The target is a lipocalin-like domain-containing protein from Xanthocytophaga.

Target sequence: MENKNLILVRSFIRNHRYRLLMVGLLFMYSCNLLDEEVLNSRKAFIGSYSIQQKCGNSQDPYTLVITEGSSSSEILLSGIEPFGDEIIATISGNILTISSQSVRLKGQTASAKVSGSGTLTDGSIIEINFEFDFGGTTSCKATGYKL

Starting minibinder sequence: SEEELDKEIDEFKKELEGDEDLNAYPGLKLIMLLQRRLNMSKGKGMTKKQKDSVESKLEFAEELAEIIFGDYPDKKEPFLEMIDNLREMLAAQ

The two are predicted to dock like this:
């Protein structure tokens, strides 16, 4: 009587552990696939770009450098005028998003809030629409190609 | 060259004098151009004519501060501080 109950409980527990292990393995495998896809999407953005930027009536050429951010879905945008520090963007497929953040102005201690979005077409053509707030909202469009 | 940058700043000032739709971007661009100009002369010195030209642009930048940031005192003060810093750089030439 006692030994039969112990055997049944051990059998039941072992069966559920096997299922939990299989679910755990599938979950870990799924996480690795998502990380790989996001890293591949980020790789497409990485590089240097020749930019023409229009803010109102002004049209300004510069070089944009995109590097890896601290998380697998983040990139760093360097060289966007009028900013002196990197802008953090998140990627999803060929779309980058600049969530509202304060970024230091070039050569200054003062900062401006920036937000926007952009697209990478055919892995080489980039367009970024952004707004910044430093005494009212200024809208800018940066367009260019990967060098 | 210093001459090419002086020409660029002069042309930009003329564009701004005729513009009725001024925002923060042209103001910040003027600051960046003037800072670059003063950095190019660091250690070399400037003639009186060159110093007077930069001072004229700084006075223009103060006028822009009122036009662009009149309704934004929290940004007008930092912008005026940027101009004051450039004046210190000019005085050191």
């Amino acid at each position: 009587m006692e030994n039969k109950n112990l055997i049944l409980v051990r059998s039941f527990i072992r069966n559920h552990r096997y299922r939990l292990l299989m679910v755990g393995l599938l979950f870990m495998y799924s996480c690795n696939l998502l990380d790989e896809e996001v890293l591949n999407s980020r790789k497409a953005f990485i590089g240097s770009y020749s930019i023409q930027q229009k803010c109102g009536n002004s049209q300004d050429p510069y070089t944009l450098v995109i590097t890896e951010g601290s998380s697998s879905s983040e990139i760093l945008l360097s060289g966007i005028e009028p900013f002196g520090d990197e802008i953090i963007a998140t990627i999803s497929g060929n779309i980058l998003t600049i969530s509202s953040q304060s970024v230091r102005l070039k050569g200054q201690t003062a900062s401006a809030k920036v937000s926007g979005s952009g697209t990478l077409t055919d892995g080489s053509i980039i367009e970024i629409n952004f707004e910044f707030d430093f005494g009212g909202t200024t809208s800018c469009k940066a367009t260019g190609y990967k060098l | 060259s210093e001459e090419e940058l002086d020409k660029e700043i002069d042309e930009f000032k003329k564009e701004l004098e005729g513009d009725e739709d001024l925002n923060a971007y042209p103001g910040l661009k003027l600051i960046m151009l003037l800072q670059r100009r003063l950095n190019m002369s660091k250690g070399k010195g400037m003639t009186k004519k060159q110093k007077d030209s930069v001072e004229s642009k700084l006075e223009f930048a103060e006028e822009l501060a009122e036009i662009i940031f009149g309704d934004y005192p929290d940004k007008k003060e930092p912008f005026l501080e940027m101009i004051d810093n450039l004046r210190e750089m000019l005085a050191a030439q």

All structures, and all judgments of whether a change helped or harmed binding, were computed rather than measured.

In the first step, D19A/Y25H made the binder far looser, by prediction, than the starting design, which remained the reference. The binder's D19 had hydrogen-bonded to target N57, while its Y25 lay against target C55, S58, D60, E81, P82 and F132 and hydrogen-bonded to D60. The variant could not be placed reliably, perhaps because alanine cannot make the first bond and histidine is too short for the second.

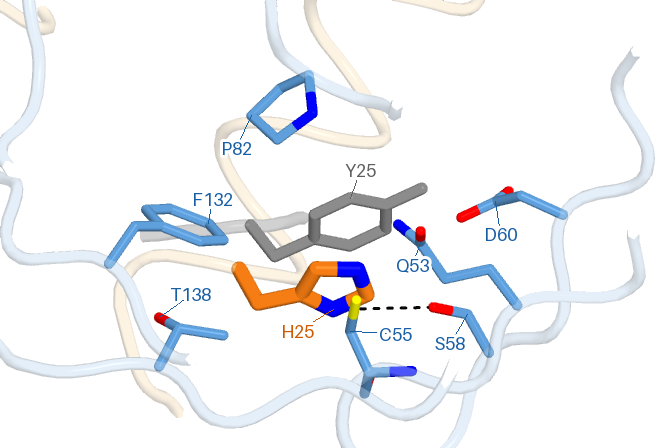
Y25H near target C55, D60, P82 and F132, with the old side chain gray, the new one orange and target residues blue. Each close-up shows one of several predicted models, with close polar atoms joined by dashes; the text goes by what most predictions agree on, which may be fewer bonds.

Following A24L/K75R, predicted binding was greatly reduced. Both original residues had touched target F134, with K75 also reaching G135, and the variant found no dependable binding position. The larger side chains may have crowded this patch.

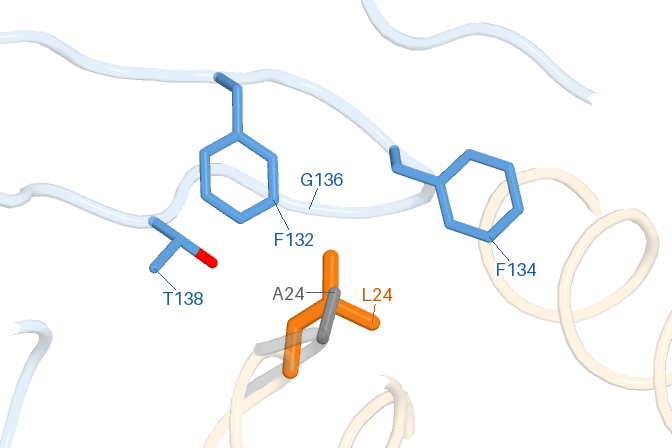
A24L beside target F132, F134, G136 and T138.

Of the reference and the Y25D/L28R variant, the better predicted binder was the reference, by far. The binder's L28, on helix 2 with Y25, had rested on target P82, L105, F132 and F134. No convincing complex emerged, plausibly because burying charges against this hydrophobic surface is costly.

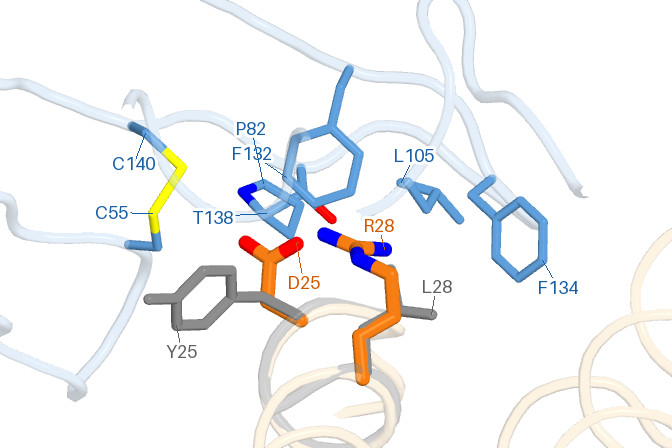
Y25D/L28R overlaid on the reference pose, near target P82, L105, F132 and F134.

M32D/S41A gave a tighter predicted binder and became the new reference. M32 had lain against target P82 and K106, whereas D32 formed a salt bridge with K106, despite the nearby negative charge of target E81. Binder position 41 made no lasting contact before or after. The salt bridge is a reasonable explanation, but the two changes were not tested separately.

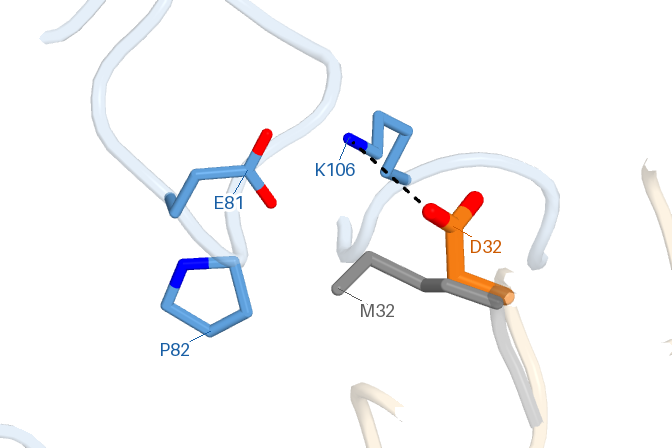
M32D with target E81, P82 and K106.

After D19Q/L28A, computed binding fell sharply, and no reliable complex was found. Alanine would cover little of the target's L105, F132 and F134, where L28 had sat, and the longer glutamine may have disturbed the hydrogen bond to target N57.

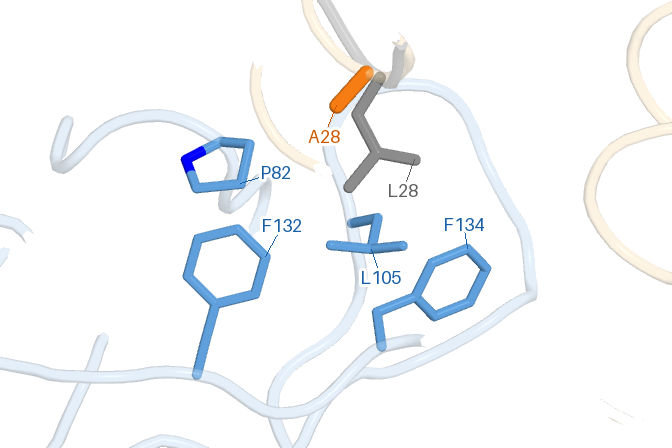
L28A overlaid on the reference pose, near target P82, L105, F132 and F134.

Between the reference and the L5E variant, the prediction strongly favored the reference. Neither residue at this helix 1 position held a contact with the target. Elsewhere, binder Y25 gained a hydrogen bond to target Q53, but binder L28, Q35 and F69 lost contacts with target L105, the G107 backbone and F134, respectively. This suggests an indirect effect through the packing of the binder's helices.

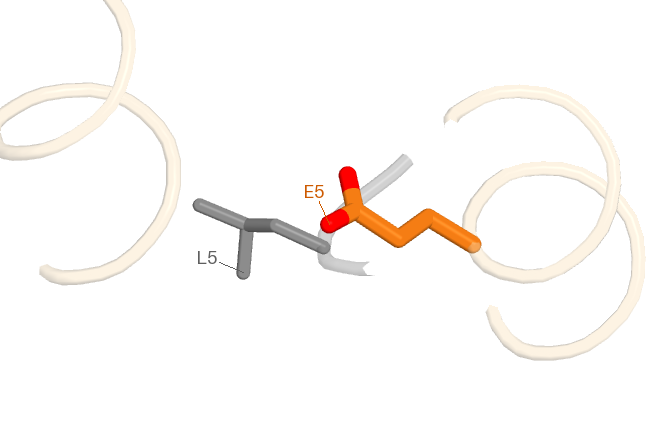
L5E, with the earlier binder overlaid on the new pose and no target residue close enough to draw.

F69S/M82N was expected to make the binder much looser. F69 on helix 3 had contacted target F134 and G135, and M82 on helix 4 had contacted target Q108 and F134. The variant's placement was uncertain, but smaller polar residues would presumably strip hydrophobic cover from F134.

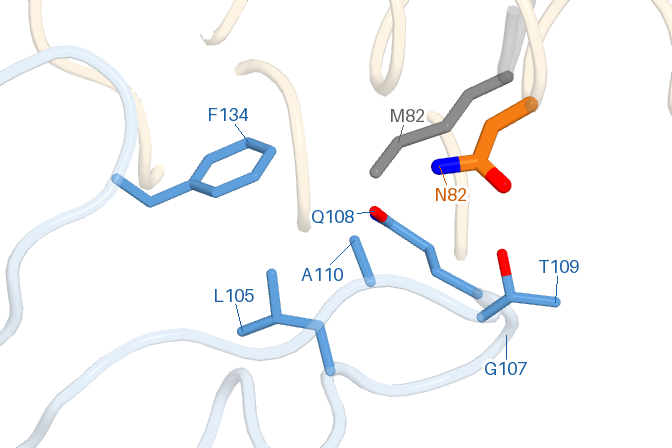
M82N near target L105, Q108 and F134.

Following P26S, predicted binding was enhanced, and the change was carried forward. The binder's proline had only grazed target S58, and serine made no persistent contact, so the contacts do not explain the gain. A less constrained backbone beside Y25 is one possibility.

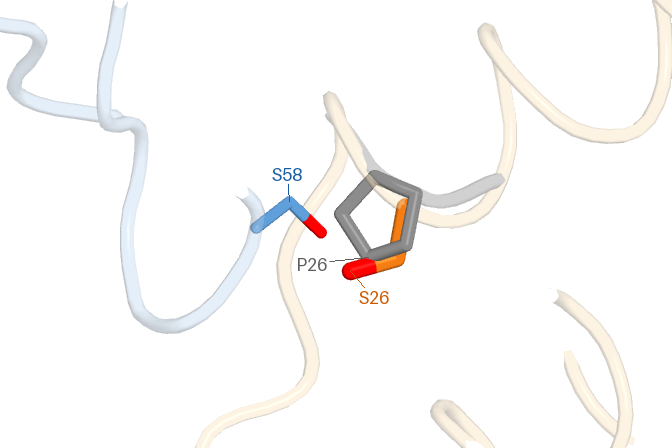
P26S beside target S58.

Of the reference and Y25N/D32Y, the reference was modelled as much the better binder. N25 kept only target C55 and F132 from the tyrosine's contacts, losing the hydrogen bond to D60. Y32 still leaned on target K106 but could not form a salt bridge. Binder L28 also parted from target F132, and binder Q35 lost a hydrogen bond to target Q108.

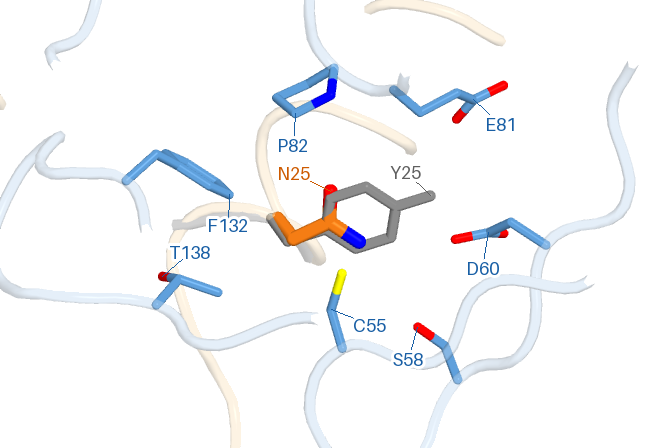
Y25N among target C55, D60, P82 and F132.

L5E/F12V tightened predicted binding, and the pair entered the reference. The binder's F12 had brushed target S58, while neither E5 nor V12 engaged the target steadily, leaving no clear explanation at the interface. L5E alone had fared badly before P26S was adopted, so its effect may depend on the rest of the binder.

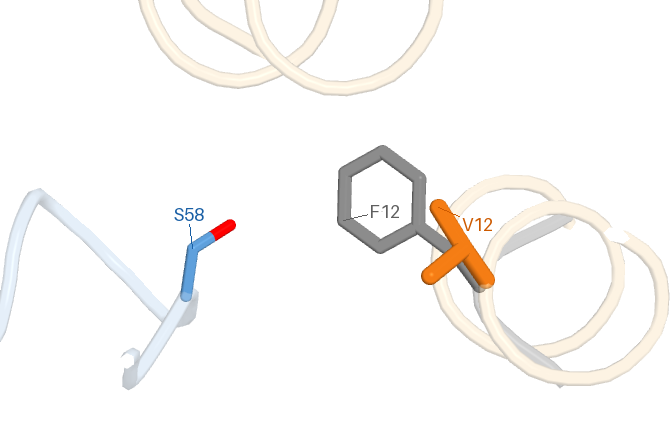
F12V beside target S58.

With N23E/L28M, computed binding dropped steeply, and the variant had no well-defined position on the target. N23 had rested on target T138, and L28 on target P82, L105 and F134. Methionine is hydrophobic too, but it may fit less snugly than branched leucine, or the longer, charged glutamate may have upset the binder's loop.

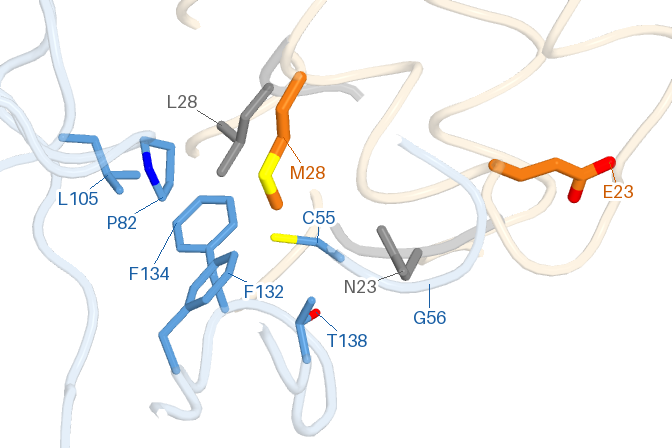
N23E/L28M overlaid on the reference pose, near target P82, L105, F134 and T138.

Between the reference and Y25V/Q35T, the reference was by far the stronger predicted binder. V25 reached only target C55 and F132, and the hydrogen bond from binder position 35 moved from the target's G107 backbone to Q108. Binder D19 and A24 lost target N57 and F134, respectively. New contacts, including a hydrogen bond from binder N23 to the backbone of target C55, apparently did not compensate.

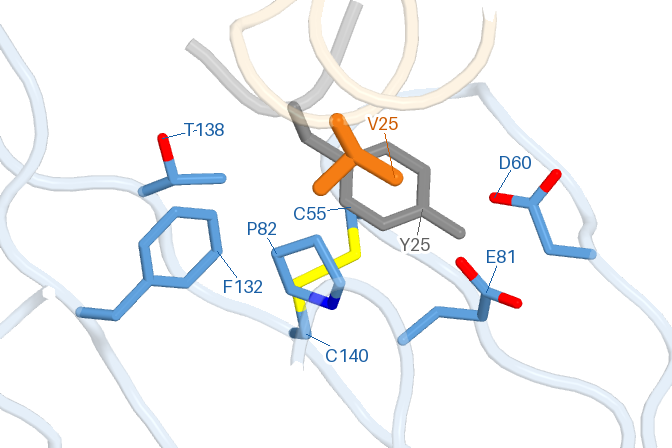
Y25V among target C55, D60, P82 and F132.

D21E/Y72Q made the binder looser in the prediction, though the loss was less severe. E21 met target N57 more fully than D21 had, but Q72 only skimmed target G135, where the tyrosine had covered G135 and G136. Target F134 gained contact with binder F79 and lost it with K75. A flat ring may suit the exposed backbone of these glycines better than a flexible amide does.

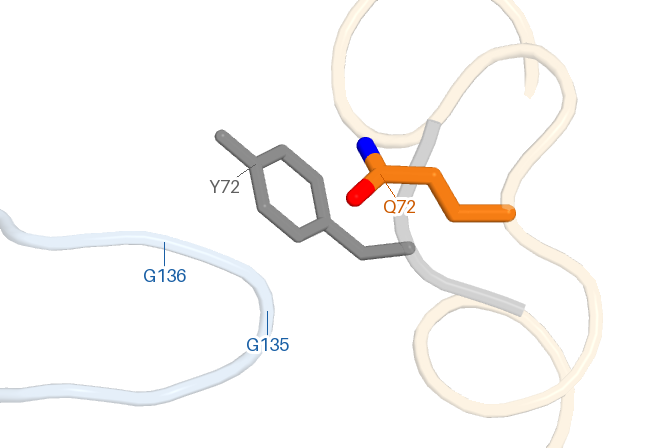
Y72Q beside target G135 and G136.

Following A24S/Y25F, modelled binding was much weaker. S24 stayed against target F134 and added hydrogen bonds to its backbone and to target T138. F25 kept all the tyrosine's packing but lost the hydrogen bond to target D60, and binder K29 stopped packing against D60 too. The missing hydroxyl is a likely cause, although burying a polar serine could also have carried a cost.

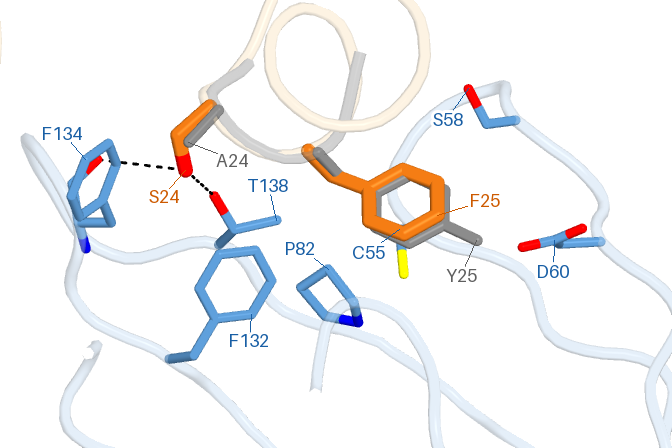
A24S/Y25F with target D60, F132, F134 and T138.

Of the reference and Y25R/Q35I, the better predicted binder was the reference, by a wide margin. No trustworthy complex was obtained. Arginine could in principle pair with target D60, but it lacks the aromatic ring that had nestled by P82 and F132. Isoleucine's side chain cannot replace the hydrogen bond from Q35 to the target's G107 backbone.

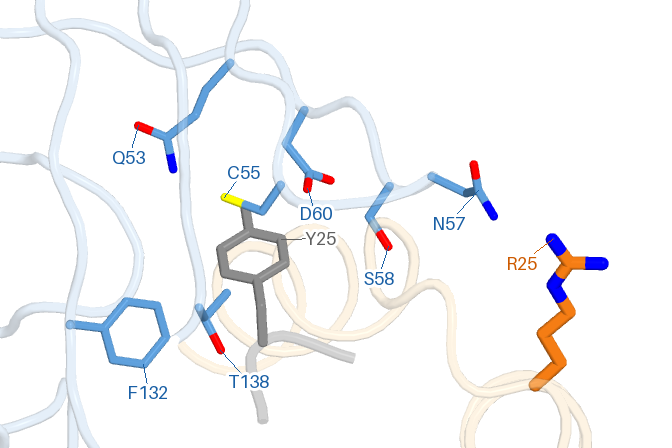
Y25R overlaid on the reference pose, near target C55, S58, D60 and F132.

K29Q was predicted to leave the binder far looser. The lysine had packed against target D60 and formed a salt bridge with it, whereas glutamine made only glancing contact with target S58 and D60. Binder Q35 gained packing on target G107, and binder P78 lost it on target F134. As a lone change, this points fairly directly to the value of a positive charge opposite D60.

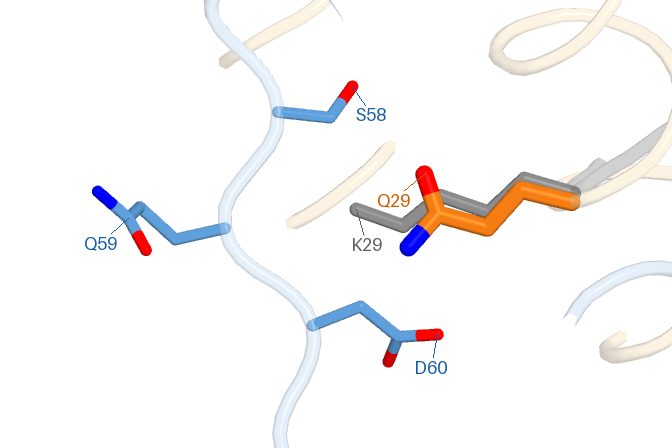
K29Q with target S58, Q59 and D60.

After N23Q, expected binding was greatly diminished. Glutamine preserved the amide but gave up the contact with target T138, scarcely reaching G56 instead. Binder D19 lost its packing on target N57, although binder E15 gained a hydrogen bond to target S58. This loop position seems to accommodate an extra methylene poorly, consistent with the earlier variant containing N23E.

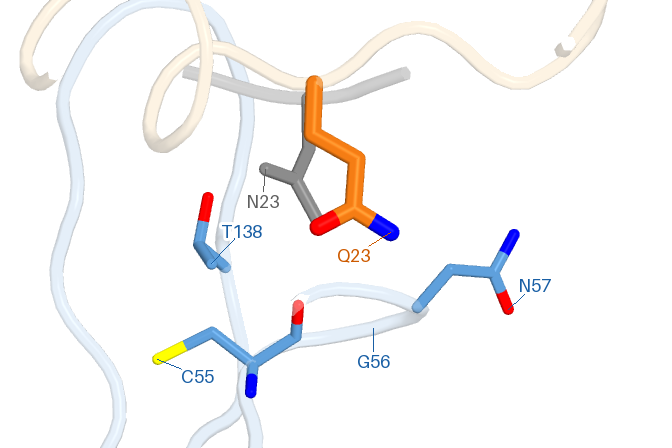
N23Q near target C55, G56, N57 and T138.

The best design overall carried L5E/F12V/P26S/M32D/S41A. It was predicted to bind far better than the starting design, and its interface was modelled with confidence.

Final minibinder sequence: SEEEEDKEIDEVKKELEGDEDLNAYSGLKLIDLLQRRLNMAKGKGMTKKQKDSVESKLEFAEELAEIIFGDYPDKKEPFLEMIDNLREMLAAQ

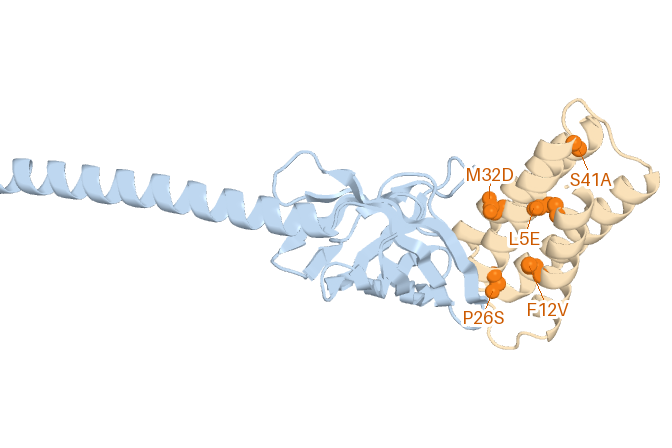
The final complex, with the target pale blue, the binder pale orange and the side chains that differ from the start as orange spheres.

Against this target, the predictions favored an interface built around the binder's helix 2. Tyrosine at position 25 supplied both a ring for the surface around target C55, P82 and F132 and a hydroxyl for D60. Lysine at 29 paired with that same D60, and leucine at 28 covered target P82, L105 and F134. Aspartate at 32 complemented target K106, while glutamine at 35 bonded to the target's G107 backbone. Around this core, the favored binder kept short polar loop residues, D19 and N23, against target N57 and T138. It enclosed target F134 with a small A24 and with F69, K75, P78 and M82, and laid the aromatic Y72 over target G135 and G136.

The predictions argued most directly against neutralizing binder K29 or lengthening N23. They also disfavored every variant that replaced Y25 or L28, or that made the residues around target F134 bulkier or more polar, although those changes always came in pairs. The predicted gains came from changes at the rim of the interface or away from it, where the effect could depend on the rest of the binder, and they left the central side chains in place.